The target is an antibiotic biosynthesis monooxygenase from Paraburkholderia, possibly a single domain of it.

Target sequence: MVSLYVRFNLVPGRKDQFLPRINALIDAMSAEPDFVSAVLSEDAESPDVLVLFEVWNGTADQWLEVQPTRTYRAGYTNATNDLFDTKEVHFLTPICIKQRK

Starting nanobody, numbered sequentially along the chain: QVQLVESGGGLVQAGDSLRVSCAGSGFKTTLQLMGWFRQAPGKEREFVASIYITGLAYYADSVRGRFTISRDNAESMMYLQMNSLKPEDTAVYYCAAADELSGYSDDEEAYAYWGQGTQVTVSS

A model of the two together, with the target as the first chain:
């Protein structure tokens, strides 16, 4: 199991253009067999900062071997590459997972 | 401004080793993928090696076992250690990078950023 942390610092005034695109990306990801979950959040202190936290089955290397070839990701990238100033991506190994039943 | 700058090229003899480096600067996003390509005179540019931010690496068959790609994510550096060099390795070596992942890492179209290249010459 691998977690992805993605942080976008949006160009001011571009959030309304960005949100439909990232929501469509999440919808496409959610149809994948290895997809587990995603939470898209606004930073409470910085409304132009969005954070996407994803969980997938498999390893980071397995994700990297498969996901870059998805055509829906190319479409998303082309539509959004000018809508943010910075983007951080971190591959994380879950150490502890707890969910309420 | 974004920039990739290669260094460490030169003239060596067959059987020698050489290390080339690529320094990245000015990138607004994480470089998820970095790679080396090379172009010999009169040839098409060809894939040499690639490395993802996780350390996952791929090699062209012609260099596997002789070349080692590595990266230092904190310093935005990538390296290619070239051992057991052959005259056929003579080429301009290009650093390439992607901040967005698309396609296969051995495909030039996967890379949005390119350096100007460094010459490696292997004499017999």
């Amino acid at each position: 199991m691998v977690s992805l942390y993605v942080r976008f610092n949006l160009v001011p005034g571009r959030k309304d253009q960005f949100l439909p695109r990232i929501n469509a990306l999440i919808d496409a990801m959610s149809a994948e067999p290895d997809f587990v979950s995603a939470v898209l959040s606004e930073d409470a202190e910085s409304p132009d900062v969005l954070v996407l936290f994803e969980v997938w089955n498999g390893t980071a290397d397995q994700w990297l071997e498969v996901q870059p070839t998805r055509t829906y990701r190319a479409g998303y990238t082309n539509a959004t590459n000018d809508l943010f100033d910075t983007k951080e991506v971190h591959f994380l190994t879950p150490i502890c997972i707890k969910q309420r039943k | 401004q974004v920039q990739l700058v290669e260094s460490g090229g030169g003239l060596v003899q067959a059987g020698d080793s050489l290390r080339v480096s690529c320094a990245g600067s000015g990138f607004k996003t994480t470089l998820q993928l970095m790679g080396w390509f090379r172009q010999a005179p009169g040839k098409e540019r060809e894939f040499v090696a690639s490395i993802y931010i996780t350390g996952l690496a791929y090699y062209a068959d012609s260099v596997r076992g002789r070349f080692t790609i590595s990266r230092d994510n904190a310093e935005s550096m990538m390296y290619l250690q070239m051992n057991s060099l052959k005259p056929e390795d003579t080429a301009v070596y290009y650093c390439a990078a992607a901040d967005e992942l698309s396609g296969y890492s051995d495909d030039e179209e996967a890379y949005a950023y390119w350096g100007q290249g460094t010459q490696v010459t292997v004499s017999s």

Every structure and every effect on binding here is a computed prediction rather than a measurement.

## Step 1: L101V

Predicted binding strength for the L101V variant is lower than for the starting design. The binder's Leu101, in CDR3, rests against Pro68 in a target helix. Valine is also hydrophobic, but it is shorter and branches closer to the backbone, so it may fit that surface poorly. The variant has no reliable modeled placement to confirm this, and leucine stays.

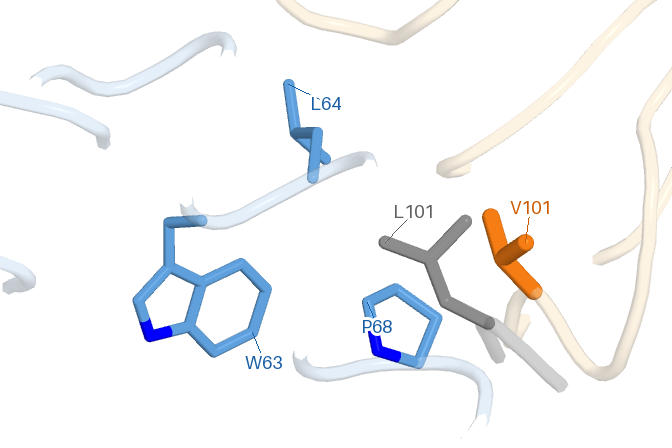
L101V near target Trp63, Leu64 and Pro68, with the old side chain in gray, the new one in orange and target residues in blue. Each close-up shows one of several predicted models, with close polar atoms joined by dashes; some don't hold up in repeat predictions, and the text doesn't count them.

## Step 2: T54L

The edit modeled here is T54L, and it appears to impair binding. In CDR2, Thr54 hydrogen-bonds to the target's Asp61 and lies against its Leu64 and Phe91. Leucine might seem suited to those hydrophobic neighbors, yet the complex becomes uncertain. The site may favor a small or polar side chain, and threonine is retained.

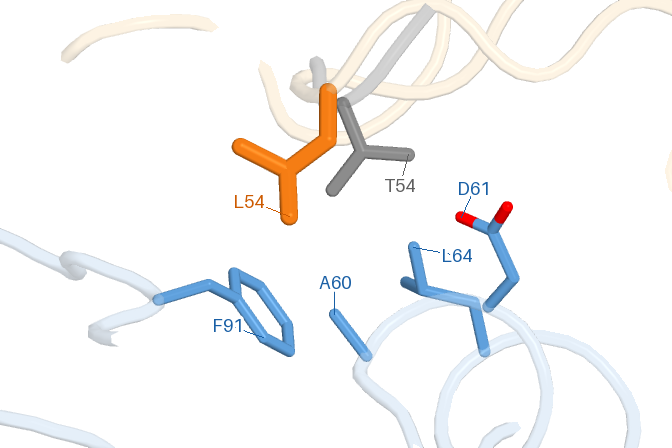
T54L laid onto the earlier design's pose, beside target Ala60, Asp61, Leu64 and Phe91.

## Step 3: Y52I

The short version for Y52I: worse binding is expected. The binder's Tyr52, also in CDR2, leans on the target's Leu64. Isoleucine lacks the ring's reach and flat face, which may be what that contact needs, although the variant cannot be positioned with confidence. The edit is dropped.

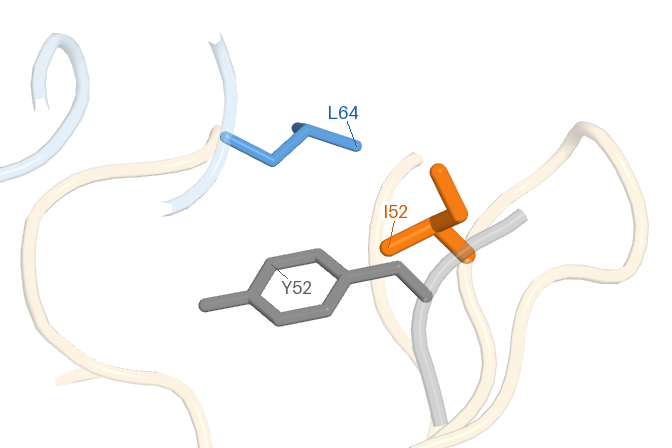
Y52I beside target Leu64.

## Step 4: T29P

The T29P variant is predicted to bind more weakly than the best design so far. Thr29 in CDR1 touches the target's Phe84 and Lys87, and the next binder residue, Thr30, pairs backbone to backbone with Lys87. Proline restricts the backbone and could disturb that pairing. No dependable complex emerges, and Thr29 remains.

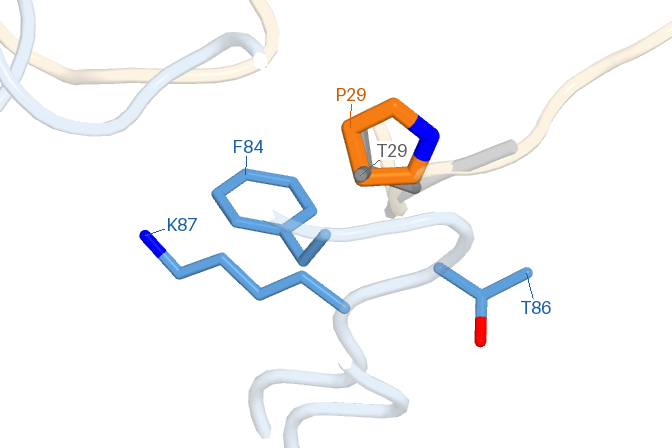
T29P laid onto the earlier design's pose, near target Phe84, Thr86 and Lys87.

## Step 5: E100K

Modeling E100K suggests that it weakens binding. Glu100 in CDR3 forms a salt bridge with the target's Lys87 and contacts its Thr77. The edit puts a positive charge beside a positive charge, so repulsion is a plausible cause, though the variant's placement is unresolved. It is not kept.

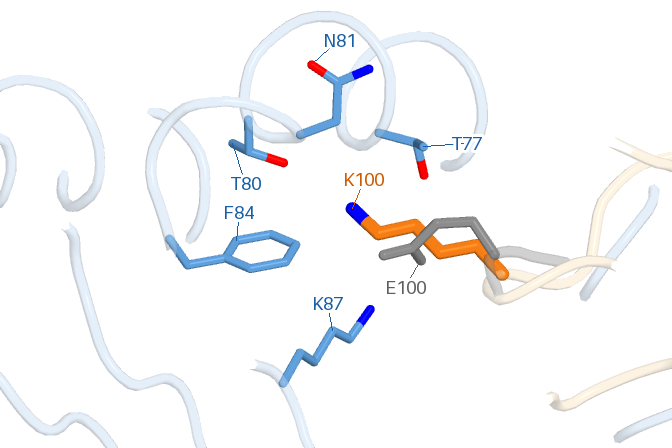
E100K laid onto the earlier design's pose, near target Thr77, Asn81, Phe84 and Lys87.

## Step 6: L101K

For L101K, the forecast is poorer binding. A flexible, charged side chain replaces the leucine that meets the target's nonpolar Pro68, and the model finds no convincing arrangement. Since valine also fares worse, the position seems to need leucine's shape as well as its hydrophobicity. The starting design stands.

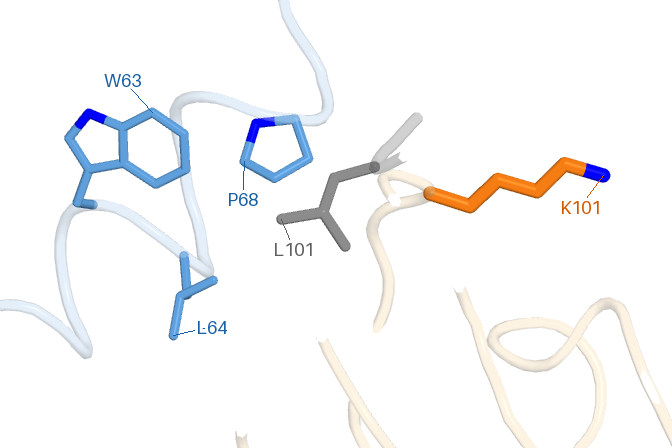
L101K near target Trp63, Leu64 and Pro68.

## Step 7: S102V

Computed binding strength for the S102V variant is higher than for the best design so far. Ser102 in CDR3 only grazes the target's Pro68 and Ala74, whereas valine settles against Ala74 and Thr77. Its methyl groups probably fill space along this helical surface that serine leaves open. The edit is carried forward.

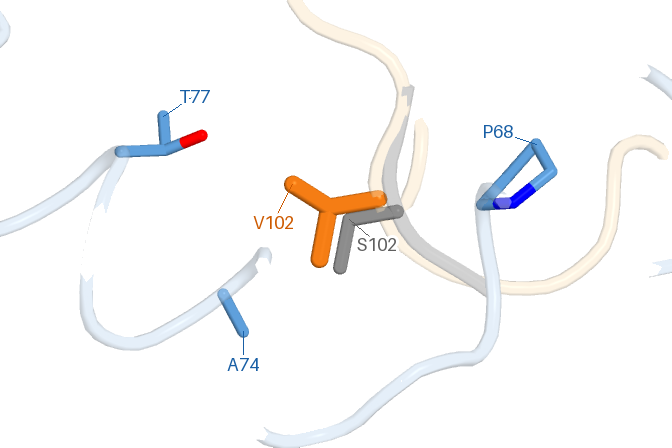
S102V near target Pro68, Ala74 and Thr77.

## Step 8: L101I and G103P

This step models L101I with G103P, and the pair appears to impair binding severely. Both binder positions meet the target's Pro68, Leu101 through its side chain and Gly103 through a backbone-to-backbone hydrogen bond. Proline has no amide hydrogen to donate that bond, and isoleucine changes the branching at position 101. With no trustworthy placement, the loss cannot be assigned to either edit. Both are discarded.

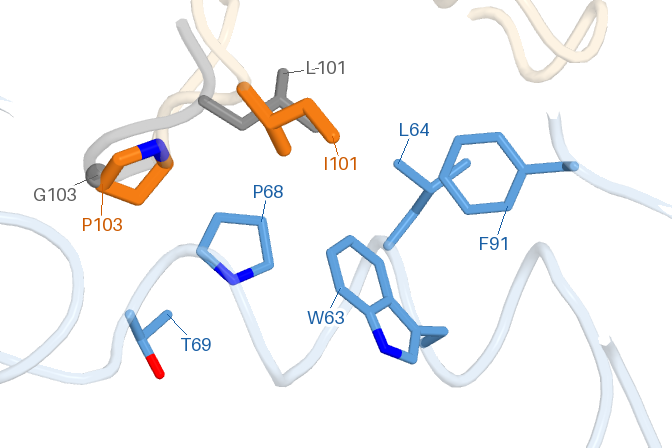
L101I and G103P near target Trp63, Leu64, Pro68, Thr69 and Phe91.

## Step 9: E100Q

In short, E100Q is predicted to change little. Glutamine keeps the contact with the target's Thr77 and replaces the salt bridge to its Lys87 with a hydrogen bond. The negative charge therefore looks dispensable, even though a positive one is unfavorable. The best design so far keeps Glu100.

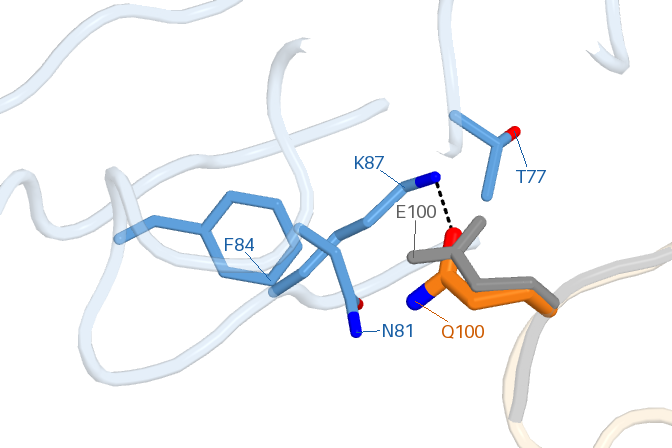
E100Q near target Thr77, Asn81, Phe84 and Lys87.

## Step 10: E100R and V102I

With E100R and V102I, predicted binding strength falls far below that of the best design so far. Arginine puts a positive charge near the target's Lys87, as lysine did, while isoleucine adds bulk where valine meets the target's Ala74 and Thr77. Repulsion or crowding could be responsible, but the edits are not separated and the complex is uncertain. Neither is adopted.

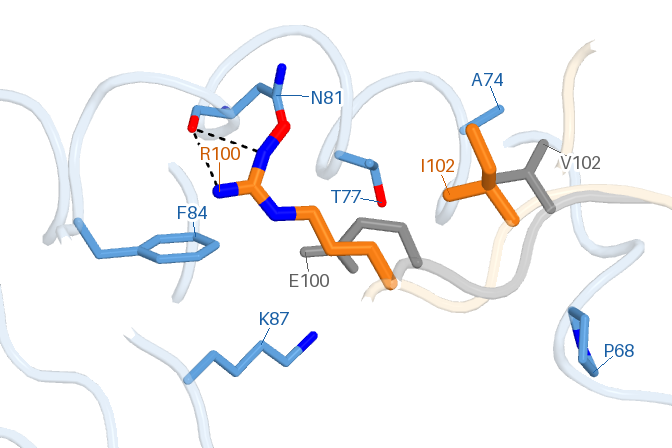
E100R and V102I near target Pro68, Ala74, Thr77 and Lys87.

## Step 11: Q32D and Y104V

Modeled together, Q32D and Y104V appear to weaken binding greatly. Gln32 in CDR1 lies against the target's Val89, and Tyr104 in CDR3 against its Thr69. Aspartate brings a charge to a hydrophobic partner, and valine gives up tyrosine's reach. Either could hurt, and the variant has no credible placement to distinguish them. Both edits are set aside.

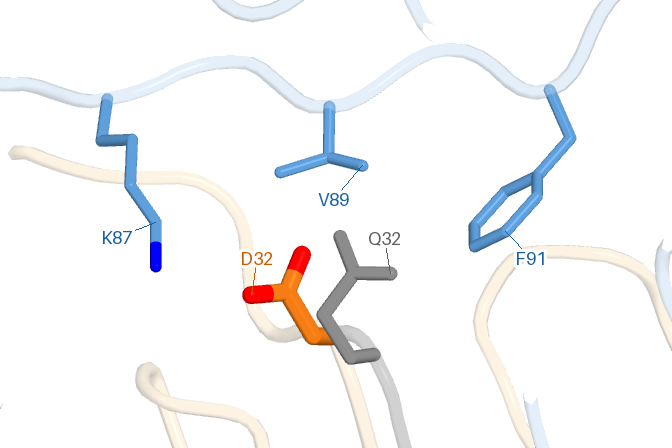
Q32D near target Lys87, Val89 and Phe91.

## Step 12: T29N

The prediction for T29N is much better binding. In the best design so far, Thr29 simply rests against the target's Lys87. Asparagine keeps that contact and adds a hydrogen bond to the Lys87 backbone, which probably secures CDR1 along the target strand.

Elsewhere, the binder's Lys28, Thr30 and Leu56 gain contact with the target's Thr86, Val89 and Leu64, respectively. The binder's Thr54 loses its hydrogen bond to target Asp61, so that bond seems inessential. T29N joins S102V in the design.

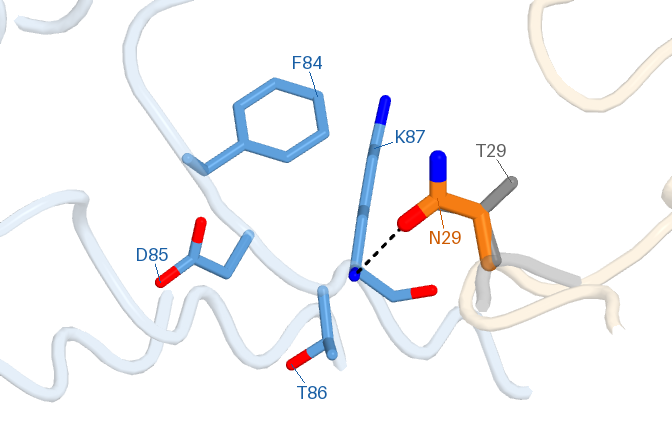
T29N beside target Phe84, Asp85, Thr86 and Lys87.

## Step 13: L101F

The L101F variant is expected to bind far more weakly than the best design so far. Where leucine touches the target's Pro68, phenylalanine also reaches its Trp63, Leu64, Val89 and Phe91, and the binder's Thr54 regains its bond to target Asp61.

However, the binder's Asn29, Thr30 and Leu56 lose their close packing with target Lys87, Val89 and Leu64. The ring may be too bulky, making local contacts at the expense of the wider fit. Leucine stays.

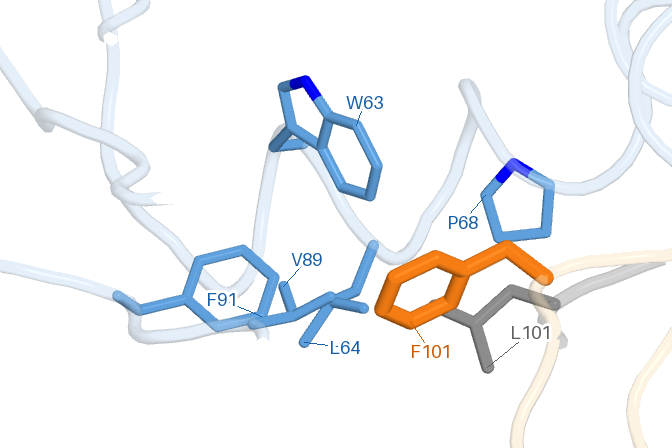
L101F among target Trp63, Leu64, Pro68, Val89 and Phe91.

## Step 14: Q32L and E100A

Here the model takes Q32L with E100A, and the pair appears to enhance binding. Leu32 keeps glutamine's contact with the target's Val89, now with a fully nonpolar side chain. Ala100 gives up the salt bridge and only brushes the target's Thr77 and Lys87.

Meanwhile, the backbone of the binder's Asp99 gains a hydrogen bond to target Lys87, and the binder's Leu101 reaches target Trp63. A better hydrophobic match or extra room for CDR3 could explain the gain, but neither edit is tested alone. Both are carried forward.

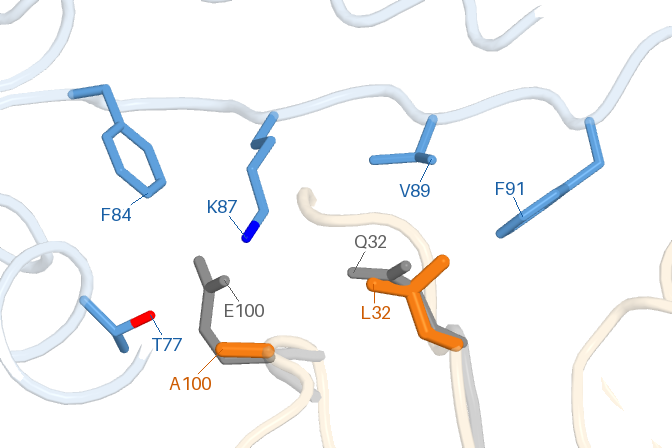
E100A and Q32L near target Thr77, Phe84, Lys87, Val89 and Phe91.

## Step 15: T54I and G103A

The short version for T54I with G103A: much worse binding is predicted. Ile54 retains threonine's contacts with the target's Leu64 and Phe91 and extends to its Ala60 and Asp61. Ala103 touches the target's Thr69 but lacks glycine's backbone bond to Pro68.

The binder also loses Asn29's packing against target Lys87, Asp99's bond to that lysine, and Val102's contact with target Ala74. Added bulk at either position may displace the loops, and both edits are left out.

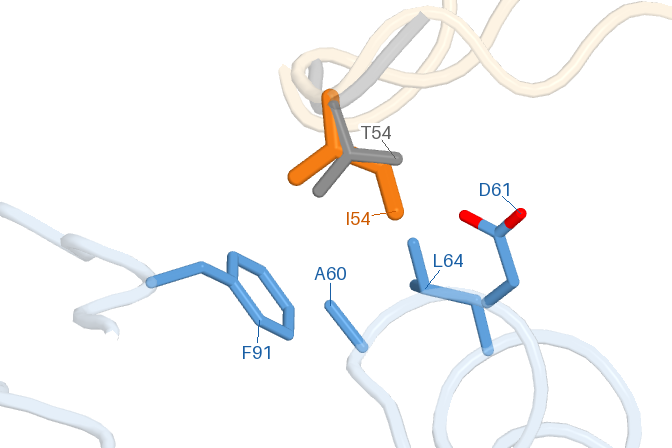
T54I near target Ala60, Asp61, Leu64 and Phe91.

## Step 16: K28T

Predicted binding strength for the K28T variant is about level with the best design so far. Lys28 in CDR1 lies against the target's Thr86. Threonine preserves that contact and adds a hydrogen bond to the backbone of target Asp85, and the contacts do not explain why this brings no gain. Lys28 is retained.

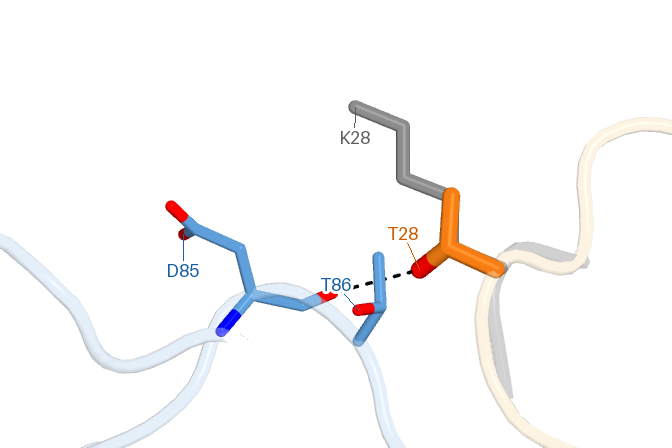
K28T beside target Asp85 and Thr86.

## The final design

The best design overall comes from step 14 and carries T29N, Q32L, E100A and S102V. It is predicted to bind far better than the starting nanobody, with a confidently modeled interface.

Final sequence: QVQLVESGGGLVQAGDSLRVSCAGSGFKNTLLLMGWFRQAPGKEREFVASIYITGLAYYADSVRGRFTISRDNAESMMYLQMNSLKPEDTAVYYCAAADALVGYSDDEEAYAYWGQGTQVTVSS

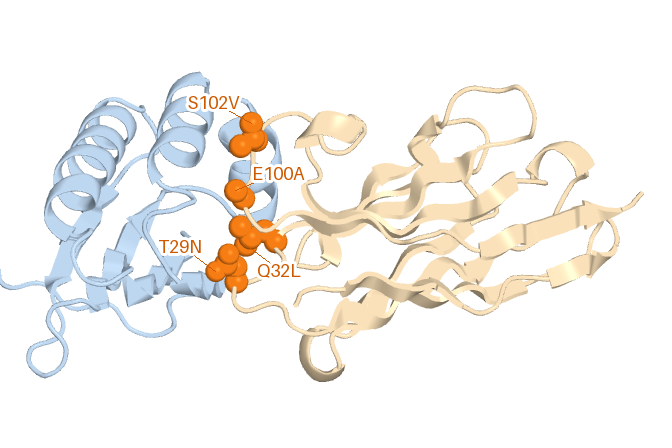
The whole final complex, with the target in pale blue, the binder in pale orange and side chains that differ from the start as orange spheres.

## What this target wants

Along the target strand from Thr86 to Val89, the predictions favor hydrogen bonds to the backbone. The binder's Asn29 and Thr30 supply them, and asparagine at position 29 gives the largest computed gain. Leucine at binder position 32 suits the target's Val89, though its benefit appears only alongside Ala100. Position 28 accepts lysine or threonine.

Against the target's helices, the predictions favor closely fitted nonpolar side chains in CDR3: Leu101 on Trp63 and Pro68, and Val102 on Ala74 and Thr77. Gly103, with its backbone bond to target Pro68, and Tyr104, on target Thr69, are sensible to keep, although each is changed only in a pair. In CDR2, Tyr52 and the small Thr54 are preferred against target Leu64, while the untested Ile53 contacts target Phe91.

The predictions argue against positive charge at binder position 100, where a neutral residue serves, and against proline at position 29. They also disfavor larger hydrophobic residues at position 54 and every replacement tried for Leu101. Extra contacts at one position are worth pursuing only when the rest of the modeled interface holds together.